Q: How can a nanobody grip a site that mixes greasy side chains, charged helices and a strand's polar backbone? The target is a bacterial transcriptional regulator.

Target sequence: MKKSRKRKIIRKVKSSSRKIYYGLNPKFEFLEELKNLILSSPPASFNRMAKRISGLGKVKLALVSGVFLNKENVADLLIVGNDIDRRRFKKFLQDLEAEIGTQLLYAIMDKEEFSYRRAMFDRFVRLMLEGPHEVLIDRIGL

Starting nanobody, numbered sequentially: EVQLVESGGGLVQAGGSLRLSCVASGITLGDDNMAWYRQPPGNERDWVATIGSSNTGYADSVKGRFTVSRDNAKNTLYLQMNSLEPEDTATYYCWDSDNNIWGQGTLVTVSS

Predicted structure:
Amino acid sequence: MKKSRKRKIIRKVKSSSRKIYYGLNPKFEFLEELKNLILSSPPASFNRMAKRISGLGKVKLALVSGVFLNKENVADLLIVGNDIDRRRFKKFLQDLEAEIGTQLLYAIMDKEEFSYRRAMFDRFVRLMLEGPHEVLIDRIGL
Amino acid sequence: EVQLVESGGGLVQAGGSLRLSCVASGITLGDDNMAWYRQPPGNERDWVATIGSSNTGYADSVKGRFTVSRDNAKNTLYLQMNSLEPEDTATYYCWDSDNNIWGQGTLVTVSS
């Protein structure tokens, strides 16, 4: 069994305005594969997450991995920064976990601790940097 | 005063087991992300394991042998260490990532 005819993966759904909307064509046999590719892309939602994280304090680095990339790693979130507000962080984390439907494994450390651990080849830091990850904020020049 | 106090270290033969405890006072651990680190003699601290509210992560060298857990009723973090090897000899520290608080450490010596 194979489709001999090429089907349009994504069809345009126009409104009466100048805006163009896209909807998935449910007849495509690759629909699930396409959804996974779109969801695994670094989308505008990562930009919103970066803005939320930058409001937690003097954030210098923010990395995501694990559940955010649907890939194994030692943690889902690493935040490096100074003066991170603990209450704002806890609220942010609760909201984010509710949005994604799972609980997160994370670490927070200040810039000095991160720099020290990176220079000493701390295994956690190395695995987060060398494994699959996406950088949401980088103010230290990885 | 906020403190993390580790205990349960000692001398054990290779292949043996130990359970380390980290008791918090002055704070409630709750669902804080906590970690165990270890410092081998003459070396820097190195990551061992992390525990979140319902999930864990482990360094490859201890995966399958060590288990991190917590008991919130006792405000305590645990590290169950099985199949110990001489390379596991180190001072073990707990760390509360949320509050950036370290314990004083407990020494584990694994003899061959």

A: It must cover the nonpolar patches while giving buried polar groups partners. All structures and binding effects here are computed predictions, not laboratory measurements. Each mutant is compared with the parent sequence, the best design so far.

Q: Binder N33, in CDR1, packs against target Y106 and hydrogen-bonds with its backbone. Is predicted binding lower or higher after N33Q?

A: Lower, and no reliable pose emerges. Glutamine's extra carbon may carry the amide past its backbone partner.

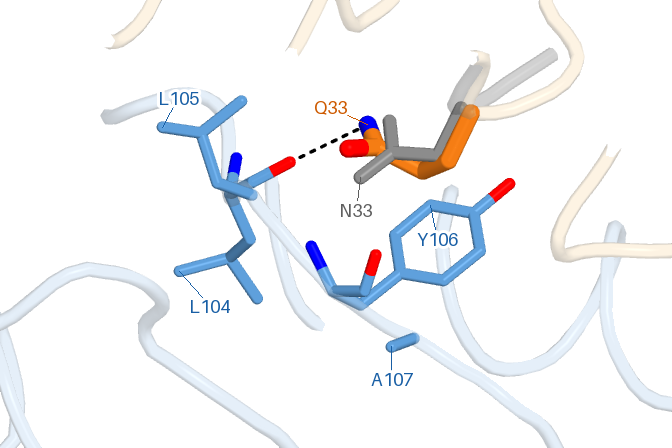
N33Q near target L104 to A107, with the old side chain gray, the new one orange and the target blue. Each close-up shows one of several predicted models, with close polar atoms joined by dashes; the text counts only contacts that most of the models share.

Q: In CDR2, G52 grazes target L105 and S53 hydrogen-bonds to target Q103. Does combining N33I, G52F and S53N weaken predicted binding?

A: Yes, and the docking is uncertain. Isoleucine cannot replace the amide's hydrogen bonding and phenylalanine may crowd the interface, but their effects are inseparable.

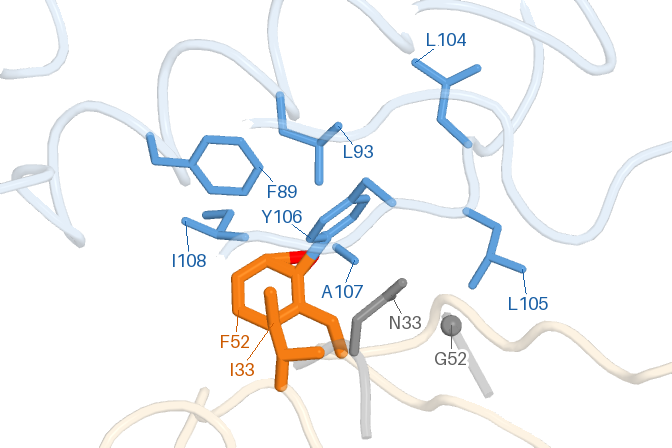
N33I and G52F near target F89, L93 and L104 to I108.

Q: Binder D32 forms a salt bridge with target K90, and S54 hydrogen-bonds to target Q103. Is the D32F, S54T mutant predicted to bind more strongly?

A: No, it appears weaker, with no dependable pose. Either the bulky ring or the added branch could fit poorly.

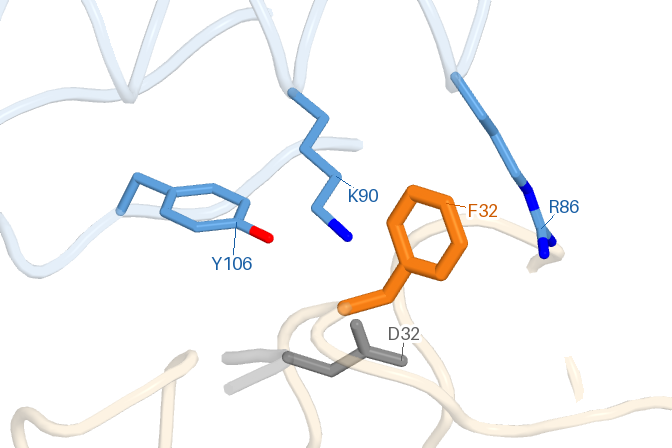
D32F near target R86, K90 and Y106.

Q: S97, in CDR3, hydrogen-bonds to the backbone of target I108. Is the nanobody predicted to bind worse than the parent sequence after S97K?

A: Yes, and its placement is unclear. A long, charged lysine probably cannot fit where a small hydroxyl meets the strand.

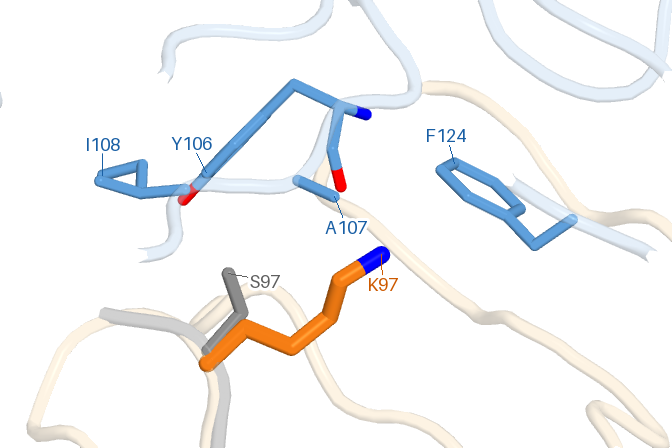
S97K overlaid on the parent pose, near target Y106 to I108 and F124.

Q: Binder G52 only brushes target L105. Is predicted binding lower or higher after G52T?

A: Lower, without a convincing pose. A branched side chain may lack room here.

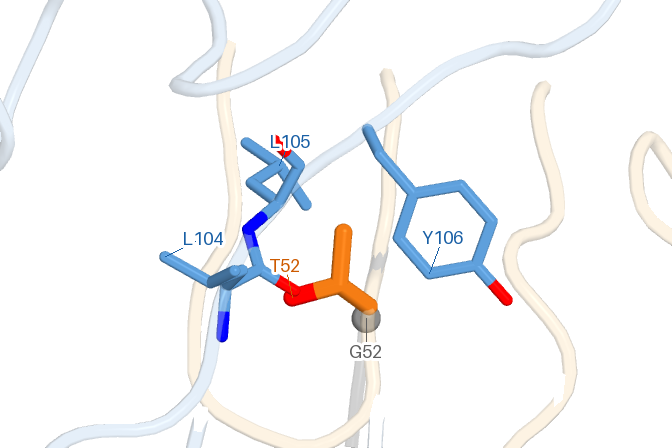
G52T overlaid on the parent pose, near target L104 to Y106.

Q: Binder S53 and N55 hydrogen-bond to target Q103, N55 also lies against target L105, and S97 bonds to target I108. Do S53T, N55S and S97N together weaken predicted binding?

A: Yes, and the complex is poorly defined. All remain polar, so reach and shape may matter, though no single replacement can be blamed.

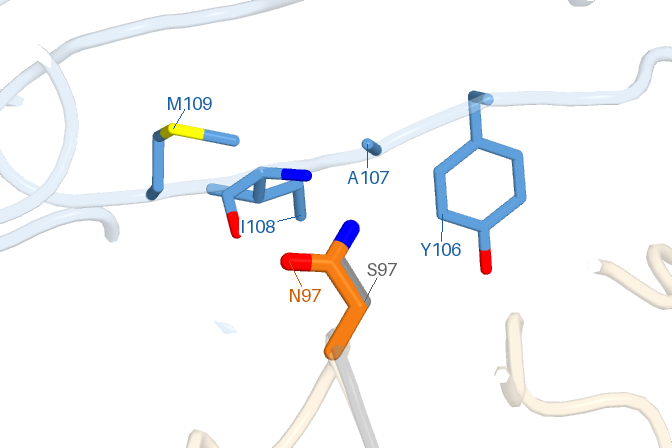
S97N overlaid on the parent pose, near target Y106 to M109.

Q: Back at binder G52, beside target L105, is the G52A mutant predicted to bind more strongly?

A: No, it appears weaker and finds no settled pose. Even a methyl seems unwelcome, suggesting tight space or a backbone conformation that needs glycine.

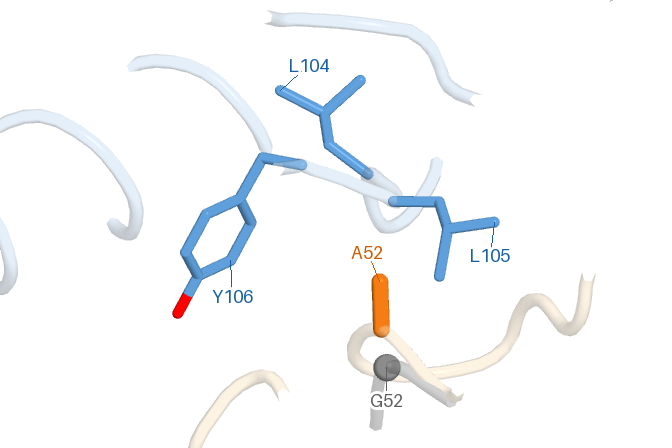
G52A overlaid on the parent pose, near target L104 to Y106.

Q: A59, in CDR2, hardly reaches target R123. Is the nanobody predicted to bind worse than the parent sequence after A59W?

A: No, it is predicted to bind far better, and A59W joins the parent sequence. Tryptophan packs against R123, probably because its broad, electron-rich ring suits arginine's flat, positive end.

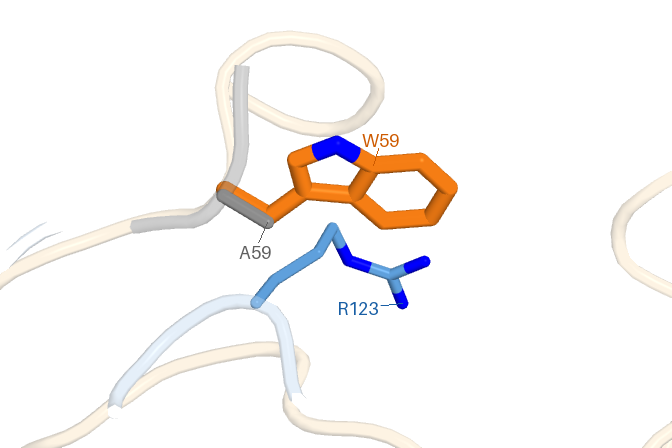
A59W beside target R123.

Q: Binder D32 pairs with target K90, while N100 skims target D110 and E113. Is predicted binding lower or higher after D32P with N100S?

A: Neither; it is essentially the same, so the parent stays. The salt bridge disappears, as does binder Y37's hydrogen bond to target D122, while S100 bonds to target R86. Either these changes offset each other or the bridge matters little.

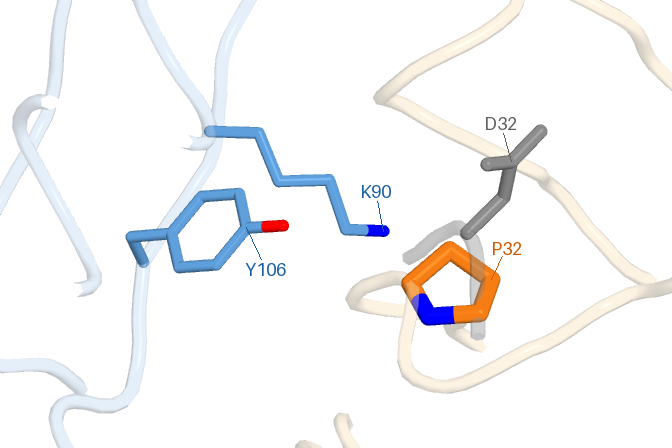
D32P near target K90 and Y106.

Q: In the current parent, binder S54 only just meets target Q103. Does S54E weaken predicted binding?

A: Yes. Glutamate packs against Q103, so the contacts do not explain the decline.

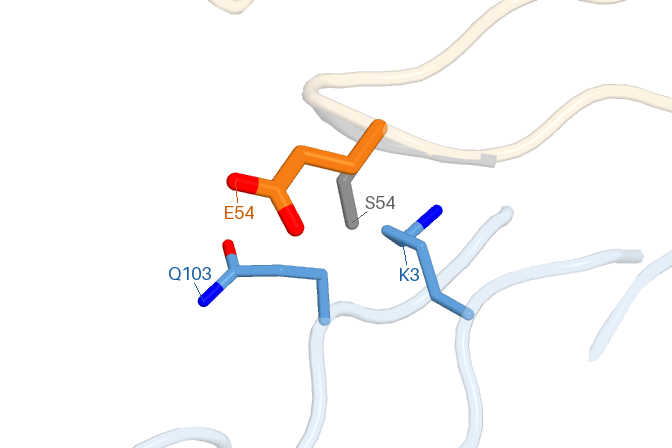
S54E near target K3 and Q103.

Q: Binder N33 bonds to the backbone of target Y106, and I51 grazes target L105. Is the N33G, I51L mutant predicted to bind more strongly?

A: No, it appears far weaker, with no trustworthy pose. Losing the amide is a plausible cause, consistent with N33Q, although I51L may contribute.

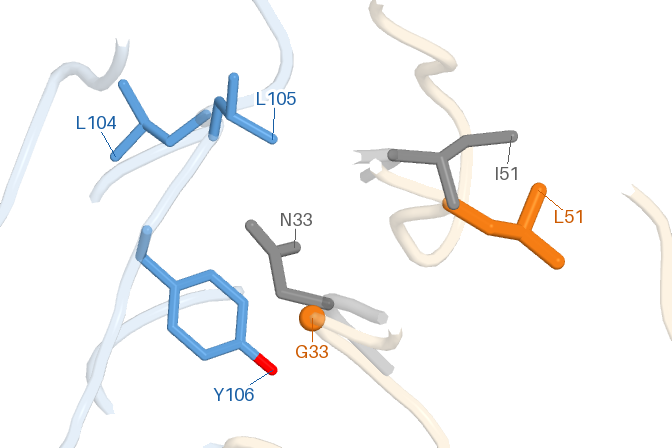
N33G and I51L near target L104 to Y106.

Q: Binder N55 contacts target Q103 and L105, Y58 has no lasting partner, and D98 pairs with target K90 and bonds to target Y106. Is the predicted binding worse than the parent's after N55W, Y58R and D98E?

A: Yes, far worse, and the docking is unresolved. Tryptophan might crowd the strand, but the three replacements cannot be disentangled.

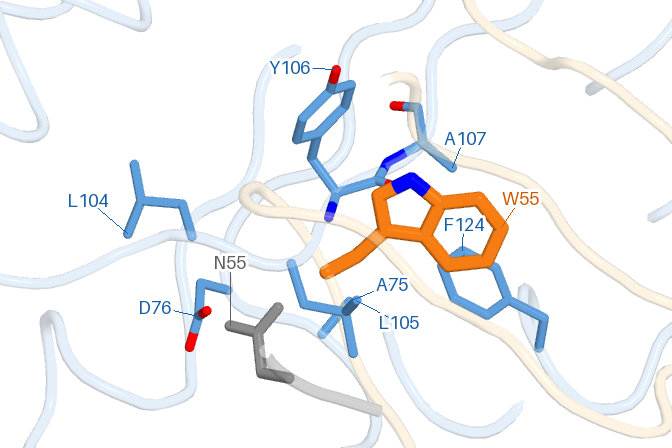
N55W overlaid on the parent pose, near target A75, D76, L104 to A107 and F124.

Q: G57, in CDR2, lightly touches target V74 and L105. Is predicted binding lower or higher after G57Y?

A: Much lower, with no clear pose. A rigid aromatic ring may be too bulky for this spot.

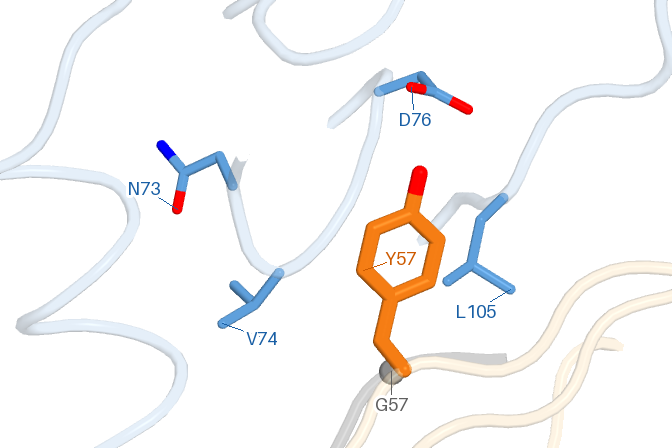
G57Y near target N73, V74, D76 and L105.

Q: Binder S53 hydrogen-bonds to target Q103, and G57 again skims target V74 and L105. Does S53A with G57Q weaken predicted binding?

A: No, it strengthens it, and both enter the parent sequence. Q57 rests on V74 and L105 and bonds to target N73's backbone, while A53 gives up the hydrogen bond and binder T50 stops packing against L105. Flexible glutamine may fit where tyrosine cannot, though the gain belongs to the pair.

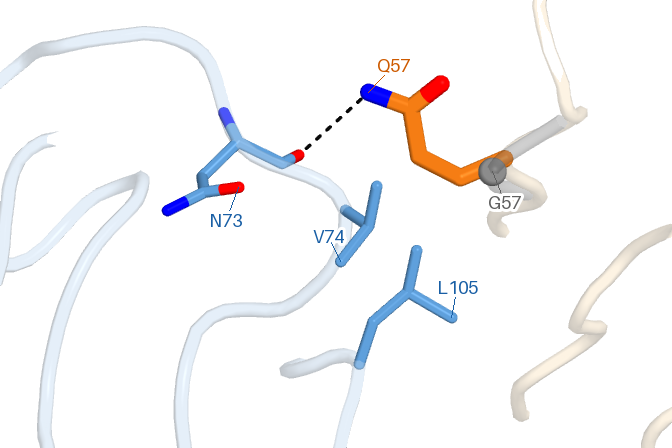
G57Q near target N73, V74 and L105.

Q: Binder W59 lies against target R123. Is the W59Y mutant predicted to bind more strongly?

A: No, it appears weaker, even though tyrosine hydrogen-bonds to R123 and packs against both it and target L127. Tryptophan's larger face may matter more than extra contacts.

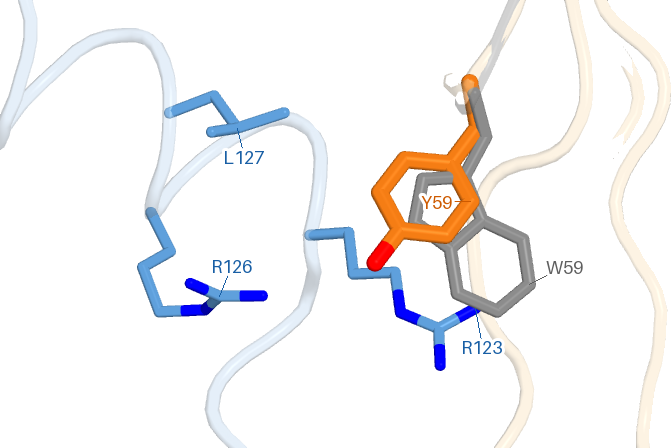
W59Y near target R123, R126 and L127.

Q: Binder I51 brushes target L105, S54 bonds to target Q103, and D98 engages target K90 and Y106. Is predicted binding worse than the parent's after I51D, S54E and D98M?

A: No, it is better, and all three are carried forward. M98 trades the salt bridge for packing against target R86, F89, K90 and Y106, and its backbone bonds to R86. E54 packs against Q103 and bonds to it through its own backbone, while D51 remains peripheral. Binder N33 gains a bond to target L104 and W47 engages target R123, but Q57 loses its bond to target N73.

Methionine plausibly suits that pocket of aromatic rings and side-chain stems. Still, nothing isolates it, and S54E alone was unfavorable in an earlier parent.

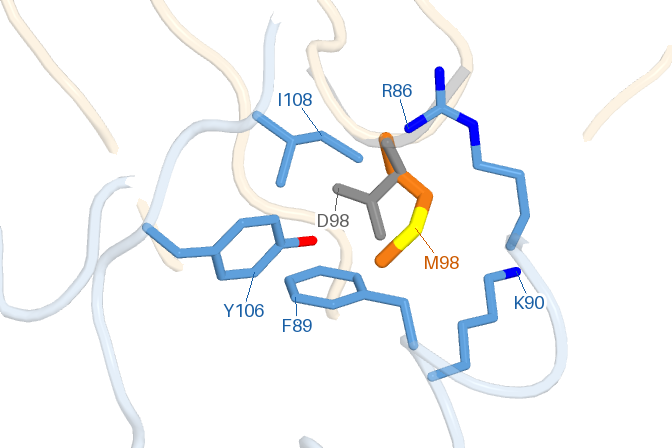
D98M near target R86, F89, K90, Y106 and I108.

Q: Binder A53 grazes target Q103, and Q57 covers target V74 and L105. Is predicted binding lower or higher after A53S with Q57G?

A: Neither; it is about the same, and the parent stays. Serine regains its hydrogen bond while glycine loses the packing. These may cancel, or the earlier pair may matter less in this background.

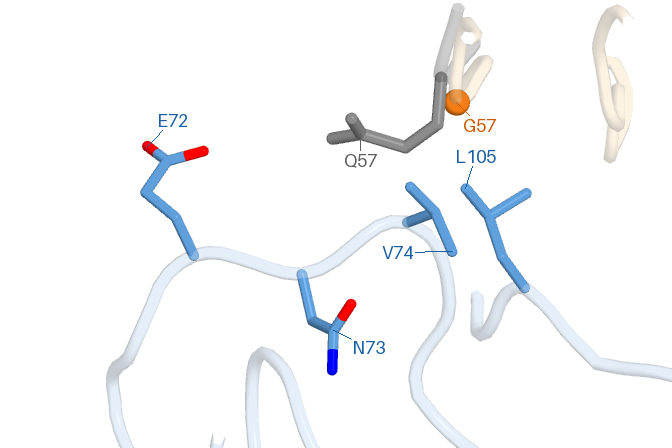
Q57G near target E72 to V74 and L105.

Q: Binder N33 bonds to the backbone of target L104 and Y106, G52 to target Q103, and S97 to the backbone of target I108. Do N33I, G52V and S97N weaken predicted binding?

A: Yes, greatly, and no credible pose remains. All three positions sit along the target's Q103 to I108 stretch, where added bulk or lost polarity probably disrupts the fit.

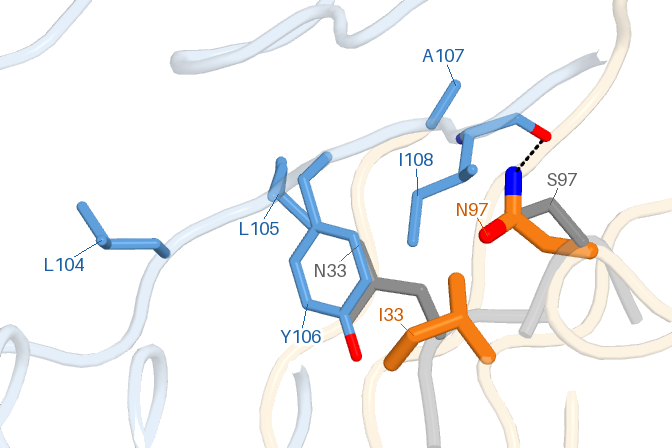
S97N and N33I near target L104 to I108.

Q: Which design comes out best overall?

A: The one carrying I51D, S53A, S54E, G57Q, A59W and D98M. It has a confidently modelled interface and is predicted to bind far better than the start.

Final sequence: EVQLVESGGGLVQAGGSLRLSCVASGITLGDDNMAWYRQPPGNERDWVATDGAENTQYWDSVKGRFTVSRDNAKNTLYLQMNSLEPEDTATYYCWDSMNNIWGQGTLVTVSS

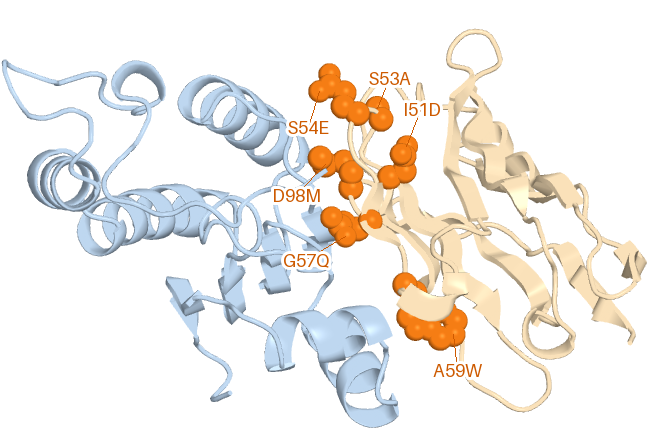
The final complex, with the target pale blue, the binder pale orange and side chains differing from the start as orange spheres.

Q: What does this target want from a binder?

A: The predictions favor keeping binder N33, G52 and S97: a short amide, no side chain and a small hydroxyl along the target's strand and adjoining loop. They favor tryptophan at binder 59 against target R123, the clearest single gain. Less certainly, they favor methionine at 98 beside target F89 and Y106, and glutamine or glycine at 57.

Binder Y37, E44, D46, W47 and W95 contact the target's R117 to F124 region, though their importance is untested. Avoid lengthening 33 or 97, adding a side chain at 52, placing tyrosine at 57, or assuming that more contacts mean stronger predicted binding.